The target is a ubiquinone-binding protein from Pseudomonadota, and the sequence used here may be only one domain of it. The binder is a nanobody of 113 residues. Both chains are numbered sequentially from their first residue, so the binder's numbers do not follow an antibody scheme.

Target sequence: MREVKRSALVAQTPGRMYALVNDVESYPSFVPWCHYARVESRSAEEIVATLGVRRGPLQAEFTTRNELEPPRRVRMHLLRGPFRTLEGEWLITPIGDVGTRVELTMRFEFASSLAAMMFEPLFEQTVASLVDAFVTRARELHV
Starting design: DVQLQASGGGSVQAGGSLRLSCVASQNNIIFPVMGWYRQVPGSQRERVALILGSIPFYAGSVEGRFTISRDNAKNSIYLQMNNLKPEDSAVYYCRAFDSRSYWGQGTQVTVSS

Structure prediction before any mutation:
Amino acid sequence: MREVKRSALVAQTPGRMYALVNDVESYPSFVPWCHYARVESRSAEEIVATLGVRRGPLQAEFTTRNELEPPRRVRMHLLRGPFRTLEGEWLITPIGDVGTRVELTMRFEFASSLAAMMFEPLFEQTVASLVDAFVTRARELHV
Amino acid sequence: DVQLQASGGGSVQAGGSLRLSCVASQNNIIFPVMGWYRQVPGSQRERVALILGSIPFYAGSVEGRFTISRDNAKNSIYLQMNNLKPEDSAVYYCRAFDSRSYWGQGTQVTVSS
Repeated sequence: MREVKRSALVAQTPGRMYALVNDVESYPSFVPWCHYARVESRSAEEIVATLGVRRGPLQAEFTTRNELEPPRRVRMHLLRGPFRTLEGEWLITPIGDVGTRVELTMRFEFASSLAAMMFEPLFEQTVASLVDAFVTRARELHV
Repeated sequence: DVQLQASGGGSVQAGGSLRLSCVASQNNIIFPVMGWYRQVPGSQRERVALILGSIPFYAGSVEGRFTISRDNAKNSIYLQMNNLKPEDSAVYYCRAFDSRSYWGQGTQVTVSS
């Protein structure tokens, strides 16, 4: 079992960041390792989304049920993928009047021992870089 | 401070339509997260529709019958409610969120059989 926790401060409003995090179909346009993204279904309570990962030798597809707890939280639950377990959480926290803390926590374990040895460290880096991609995107949207 | 004004409620027979409106009091504020909630006495508020940026989301019980839309020039969102059923009767509340969360005063919708 590995856990990744990554946070950053961005100069965007909490509402803008909440909307951006949930705009999963836009991820391929600014997340370098995200090869494709599909929304399988969406409702007022959840998004079922599939992400295609490509980063070096790591190529994987996984599907999560993203439980929406607006205005600040999304909980992610594994539906399909090469994991024995995968759970995640986005937290969006206002910081003063002008900033936002964006935090991602992900816990995961690959289904096979060989895949775990080969790819878990790379996937840790991949997950950590997701927050960095949002920081970069937040700067680009500053208008 | 920001105030949300919800309107458009009323009484209608089953199968009828209503359009709810929600106007924010401050100009030049665009809320990235807005939505409609409803509450029946004795129950928790339930989410009916959300709009995140430009992407609409609907509760399963209203999908295909209700449409959320926004007009940023008028600082407003709307809920078009078609083919209304008695179980849609409730007080409807609009919500907007950016740095803080804001709620409108409710507007009553009553659907008679």

Structures and binding effects alike are computed, not measured; they are plausible, but they remain predictions.

In its modelled pose, the starting design reaches the target with all three CDR loops and one framework residue. From CDR1, binder P32 rests against G15 and R16 at the start of a target helix, and V33 also touches G15. From the framework, R47 uses its side chain to hydrogen-bond to the target backbone at A44 and L68, and it lies against P70. CDR2 supplies much of the nonpolar contact: L52 meets N22 on the helix, I55 sits on R42, and F57 covers R42, S43 and I47 on a strand. Next to F57, Y58 pairs backbone to backbone with A44. In CDR3, F97 nestles among P14, G15 and P71, while D98 hydrogen-bonds to T13, packs against it, and pairs backbone to backbone with G15. This is the first current lead, and each step below is compared with whichever design holds that place.

The first step is F97L, in CDR3. Scored F97L. Verdict: a predicted loss. In the current lead, F97 packs against target residues P14, G15 and P71. With leucine the model settles on no reliable placement, so there are no new contacts to read. A plausible reason is that leucine lacks the flat aromatic face that suits a surface of prolines and glycine. The current lead is unchanged.

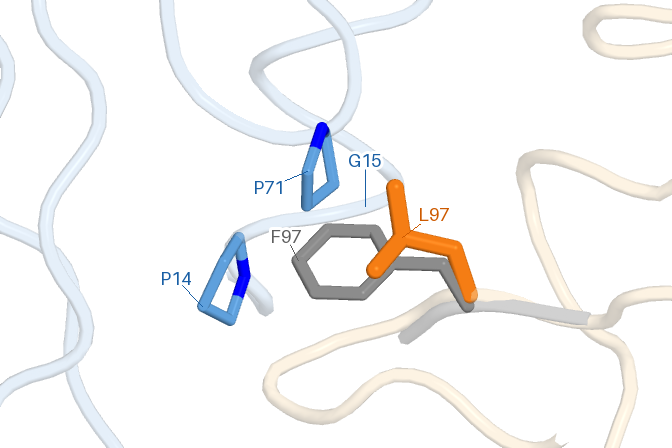
F97L in close-up, with the old side chain in gray, the new one in orange and target residues P14, G15 and P71 in blue, the variant laid onto the earlier design's pose. These views use one predicted model apiece and draw its polar contacts as dashes; the description keeps to bonds found in a majority of the models.

The next step is P56K, in CDR2 between I55 and F57. Once P56K is made, the interaction with the target is predicted to be badly undermined. P56 makes only slight contact with target R42, and the lysine variant has no dependable pose. Lysine would bring a positive charge close to the positive R42, which may be part of the trouble. The lead stays as it was.

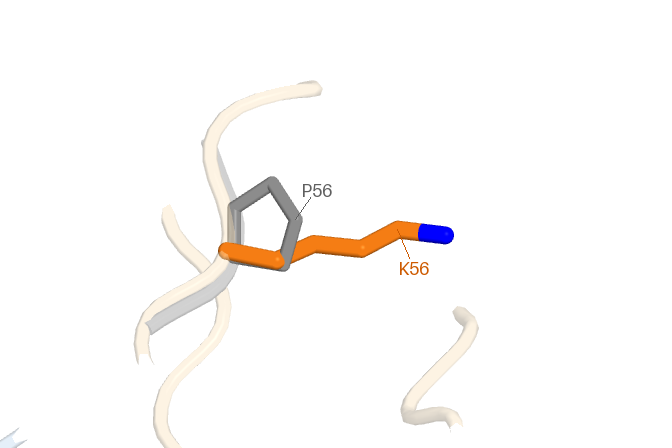
P56K in close-up, the variant laid onto the earlier design's pose, with no target residue close enough to be drawn.

Then comes D98G, in CDR3. Were the binder to take on D98G, the predicted result would be a loss of binding. D98 hydrogen-bonds to target T13, packs against it, and shares a backbone pairing with G15. The glycine variant gives no trustworthy pose, so the fate of each contact is unclear, but glycine has no side chain with which to reach T13. The edit is not carried forward.

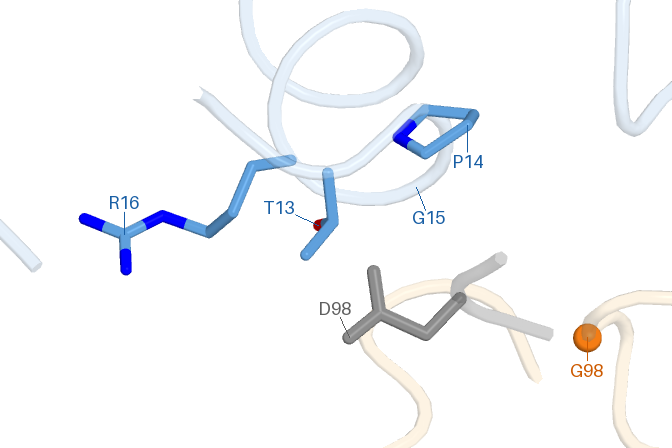
D98G in close-up, with target residues T13, P14, G15 and R16.

The following step is R95Y, at the start of CDR3. Per the model, R95Y probably boosts affinity for the target, and by a large margin. The contacts hardly show why: R95 grazes target P70 and P71, and Y95 grazes only P71. An aromatic ring may suit this proline-lined edge better than a charged chain does, but that is a guess. The design with Y95 becomes the current lead.

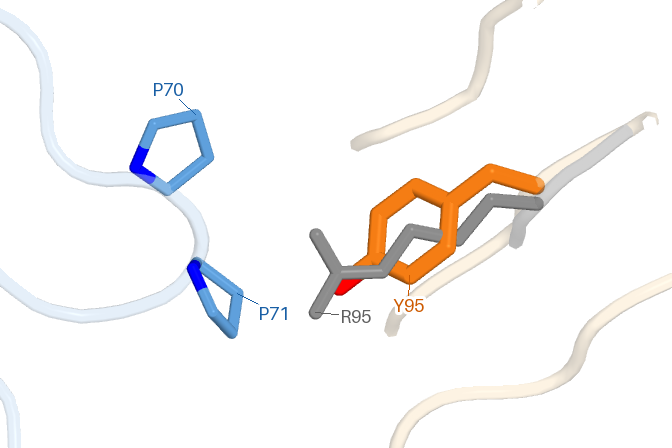
R95Y in close-up, with target residues P70 and P71.

Two edits come together next, L52A+Y95R, the second of which puts the original arginine back. The predicted effect of L52A+Y95R on binding is strongly negative. In the lead, L52 packs against target A19 and N22. In the variant the binder takes up a different pose, where A52 lies against target L9, V10 and A11, and R95 forms a salt bridge with target D97. The smaller alanine may hold the helix less well, but the step cannot say which edit does the harm. The lead keeps L52 and Y95.

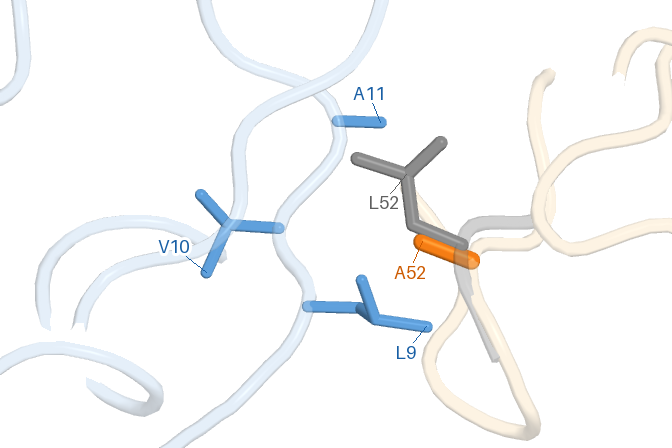
L52A in close-up, the old binder laid onto the new pose, with target residues L9, V10 and A11.

F97L is now tried again, this time beside Y95. Scored F97L. Verdict: a large predicted loss. F97 still packs against target P14, G15 and P71, and leucine again leaves the model without a settled pose. The result fits the earlier inference that an aromatic ring matters here. F97 remains in the lead.

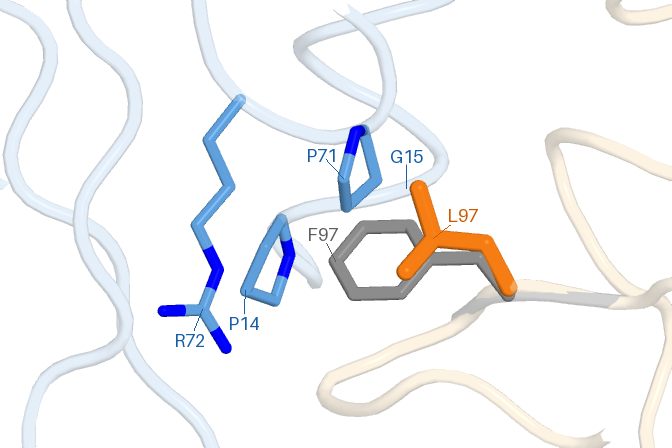
F97L on the design carrying Y95, the variant laid onto the earlier design's pose, with target residues P14, G15, P71 and R72.

The next step is L52F, in CDR2. Once L52F is made, the interaction with the target is predicted to be severely undermined. L52 sits against target A19 and N22, while the phenylalanine variant yields no pose to rely on. The ring is bulkier than leucine and may not fit in the space beside the helix. The lead holds.

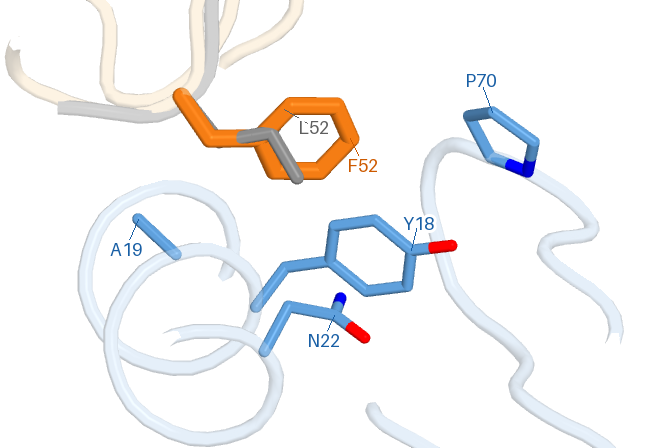
L52F in close-up, the variant laid onto the earlier design's pose, with target residues Y18, A19, N22 and P70.

Another pair follows, Y58L+S99A, one edit in CDR2 and one in CDR3. Were the binder to take on Y58L+S99A, the predicted result would be a large improvement in binding. The backbone pairing between position 58 and target A44 survives. S99 lightly touches target T13, P14, R72 and P94, and A99 keeps only the touches to P14 and P94. These contacts do not account for the gain, though both edits make the surface less polar, which may help. The two cannot be credited separately, and both enter the current lead.

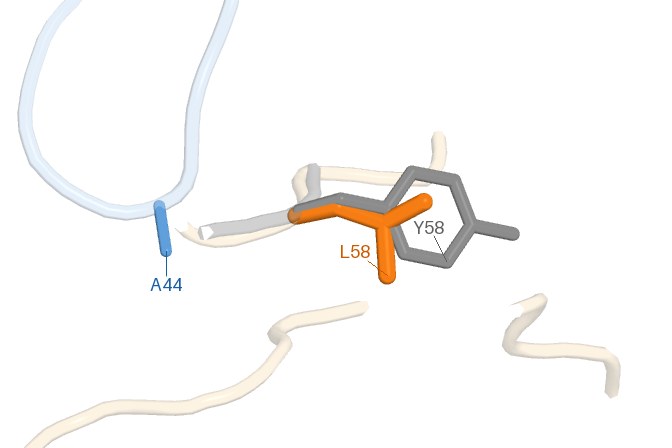
Y58L in close-up, with target residue A44.

D98G returns on this newer design. Per the model, D98G probably lowers affinity for the target, by a large margin. This time the contacts can be read: G98 keeps its backbone pairing with target G15 but loses both the hydrogen bond to T13 and the packing there. The aspartate side chain therefore seems to matter beyond what the backbone provides. The lead keeps D98.

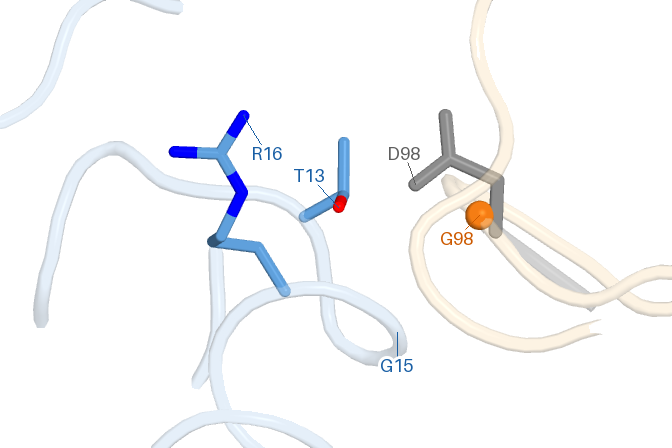
D98G on the design carrying L58 and A99, with target residues T13, G15 and R16.

Next is A59L, beside L58 in CDR2. The predicted effect of A59L on binding is positive. Both the old alanine and the new leucine only brush target A44 and E45, so the contacts leave the improvement unexplained. L59 joins the current lead.

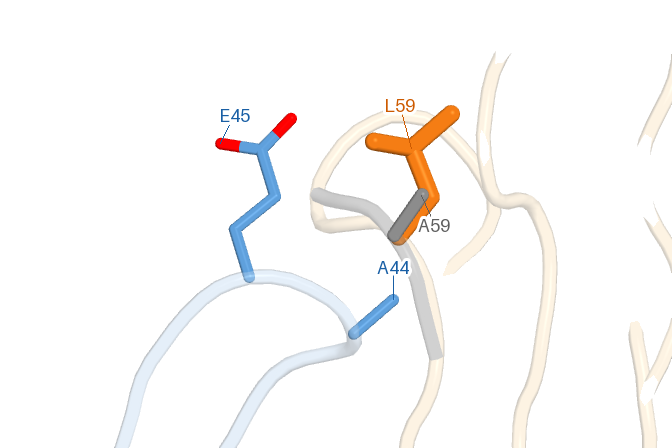
A59L in close-up, with target residues A44 and E45.

The next step is S101W, late in CDR3. Scored S101W. Verdict: a predicted loss. S101 merely skims target P71, whereas W101 packs firmly against it. Elsewhere, binder V33 gives up its packing on target Y18. The large ring may win its own contact at the expense of a better overall fit. The edit is dropped.

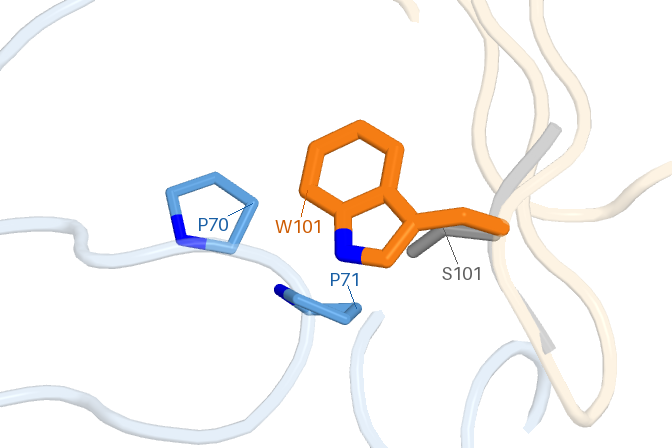
S101W in close-up, with target residues P70 and P71.

L58Y then restores the starting residue at position 58. Once L58Y is made, the interaction with the target is predicted to be preserved, about as in the current lead. The backbone pairing with target A44 is the same with either residue. Leucine and tyrosine are both sizeable side chains, which may be why they are interchangeable here. The lead keeps L58.

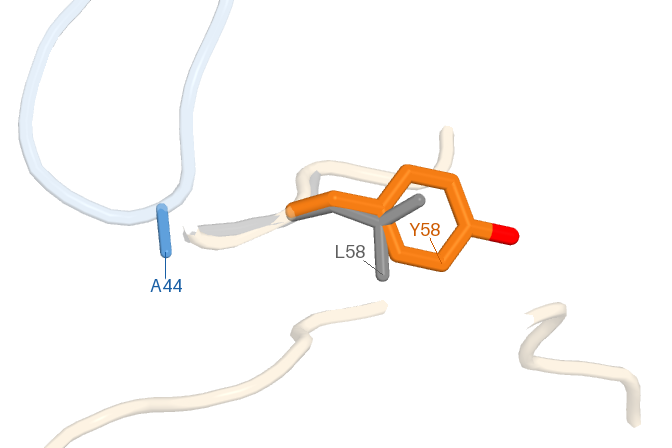
L58Y in close-up, with target residue A44.

D98E follows, exchanging one acid for a longer one. Were the binder to take on D98E, the predicted result would be no real change in binding. E98 loses the hydrogen bond to target T13 but still packs against it and keeps the backbone pairing with G15. Since glycine fails here and glutamate does not, an acidic side chain that covers T13 may matter more than that one hydrogen bond. D98 stays in the lead.

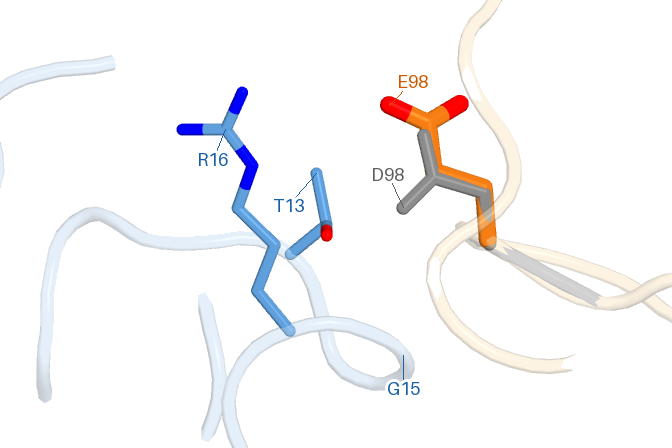
D98E in close-up, with target residues T13, G15 and R16.

The next step is L59G. Per the model, L59G probably does not alter affinity for the target. G59 brushes target A44 and E45 just as L59 does. Around it, L50 now packs on P70, F57 packs on A44, and the backbone of G60 hydrogen-bonds to E45. These gains may offset the missing side chain. L59 is retained.

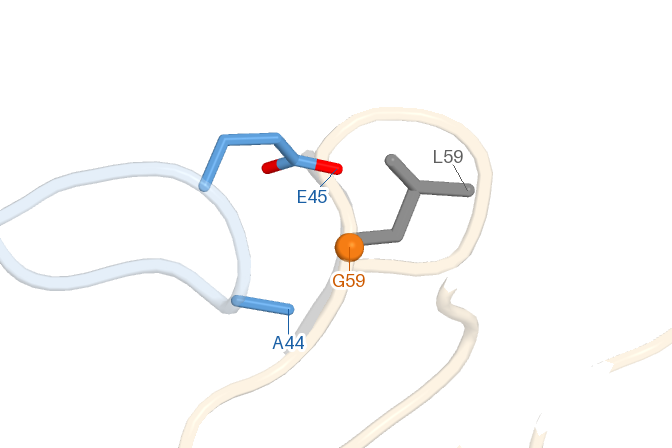
L59G in close-up, with target residues A44 and E45.

L58D comes next. The predicted effect of L58D on binding is strongly negative. The backbone pairing with target A44 disappears, leaving faint touches to S43 and A44. A charged side chain seems poorly suited to a place where leucine and tyrosine both do well. The lead is unchanged.

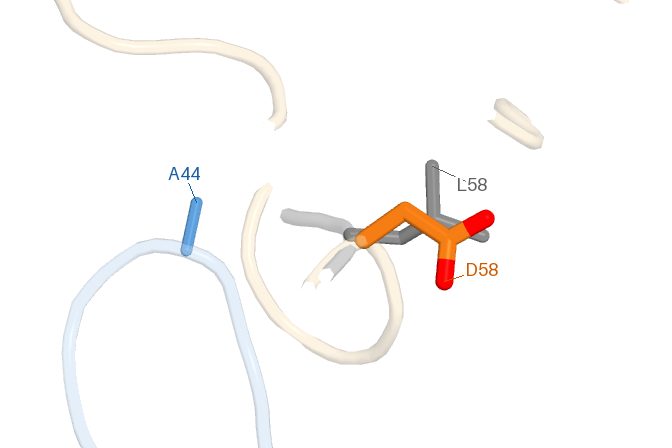
L58D in close-up, with target residue A44.

Two neighbouring edits are then made at once, L58P+L59I. Scored L58P+L59I. Verdict: a predicted loss. P58 no longer pairs with the backbone of target A44 and only grazes R42, S43 and A44, while I59 has no steady contact. Proline lacks the backbone N–H that other residues have, a likely reason for the lost pairing, but the pair of edits cannot be untangled. Neither is kept.

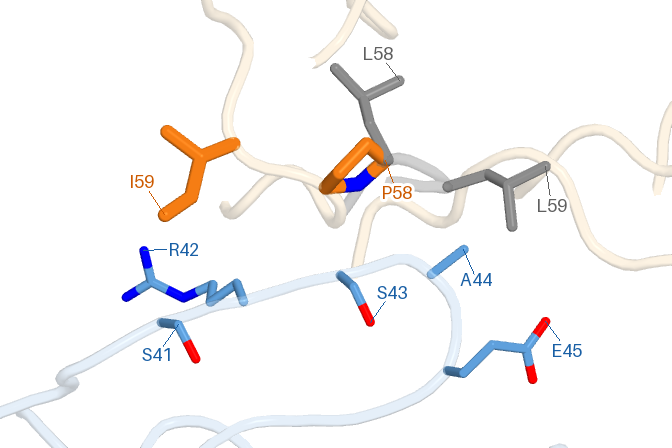
L58P+L59I in close-up, with target residues S41, R42, S43, A44 and E45.

The next step is L58A. Once L58A is made, the interaction with the target is predicted to be undermined. Here the backbone pairing with target A44 remains, so its loss cannot be the cause. Alanine's small size is the likelier one, which agrees with the tolerance for tyrosine. L58 stays.

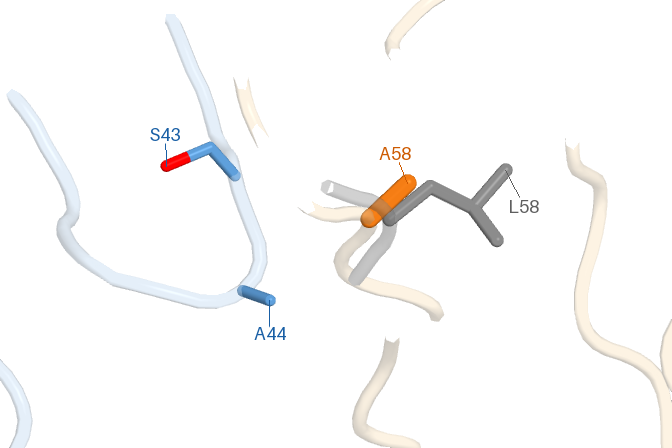
L58A in close-up, with target residues S43 and A44.

Another CDR2 pair is L50T+F57P. Were the binder to take on L50T+F57P, the predicted result would be a large loss of binding. In the lead, L50 lightly touches target A44, L68 and P70, and F57 packs against R42, S43, I47 and L68. The variant has no reliable pose. Together the edits remove much nonpolar surface, including an aromatic ring, though their shares cannot be separated. The lead stands.

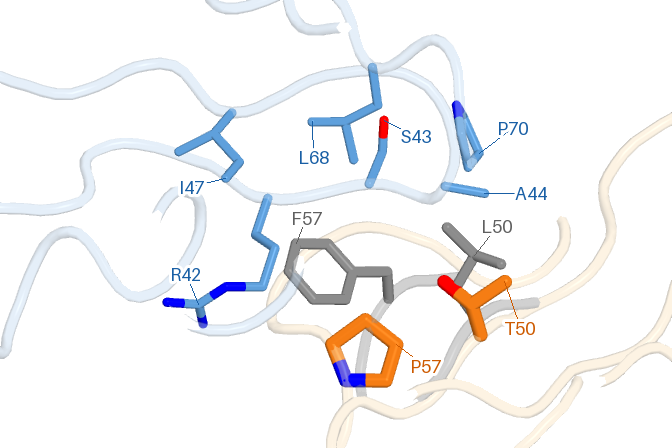
L50T+F57P in close-up, the variant laid onto the earlier design's pose, with target residues R42, S43, A44, I47, L68 and P70.

The best design overall is therefore the start with R95Y, Y58L, S99A and A59L, predicted to bind far better than the starting design.

Final design: DVQLQASGGGSVQAGGSLRLSCVASQNNIIFPVMGWYRQVPGSQRERVALILGSIPFLLGSVEGRFTISRDNAKNSIYLQMNNLKPEDSAVYYCYAFDARSYWGQGTQVTVSS

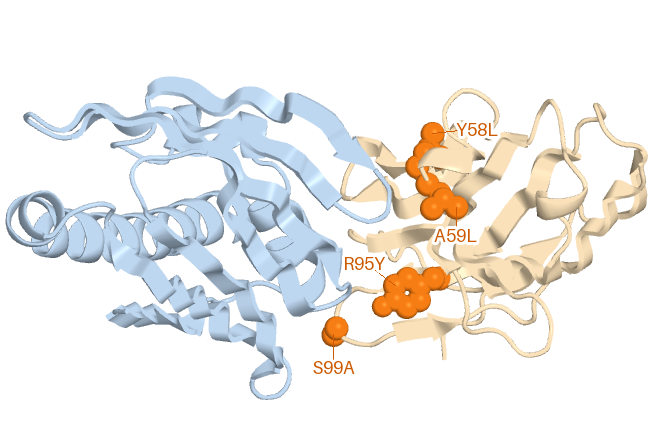
The whole final complex, with the target in pale blue, the binder in pale orange and the side chains that differ from the start as orange spheres.

The predictions favor a binder that keeps a largely nonpolar surface against this target, with an acid at one point. F97 should stay aromatic against P14, G15 and P71, since leucine loses on both designs tried. L52 is best left as leucine beside Y18, A19 and N22: phenylalanine loses alone, and alanine loses alongside Y95R. Position 98 wants an acid near T13, where aspartate and glutamate rank alike and glycine fails. Position 58 wants a sizeable leucine or tyrosine and a backbone free to pair with A44; alanine and aspartate lose, as does proline when paired with L59I.

Some preferences are less well explained. Tyrosine is favored over arginine at 95, and alanine at 99 is supported only together with Y58L. At 59, leucine outranks alanine, yet glycine does as well as leucine. F57 and L50 are worth keeping, though they were tested only as a pair. R47, P32, V33 and I55 also make contact in the final model, but none was varied, so their importance is untested. What to avoid is lysine at 56 near R42, tryptophan at 101, and a charge at 58.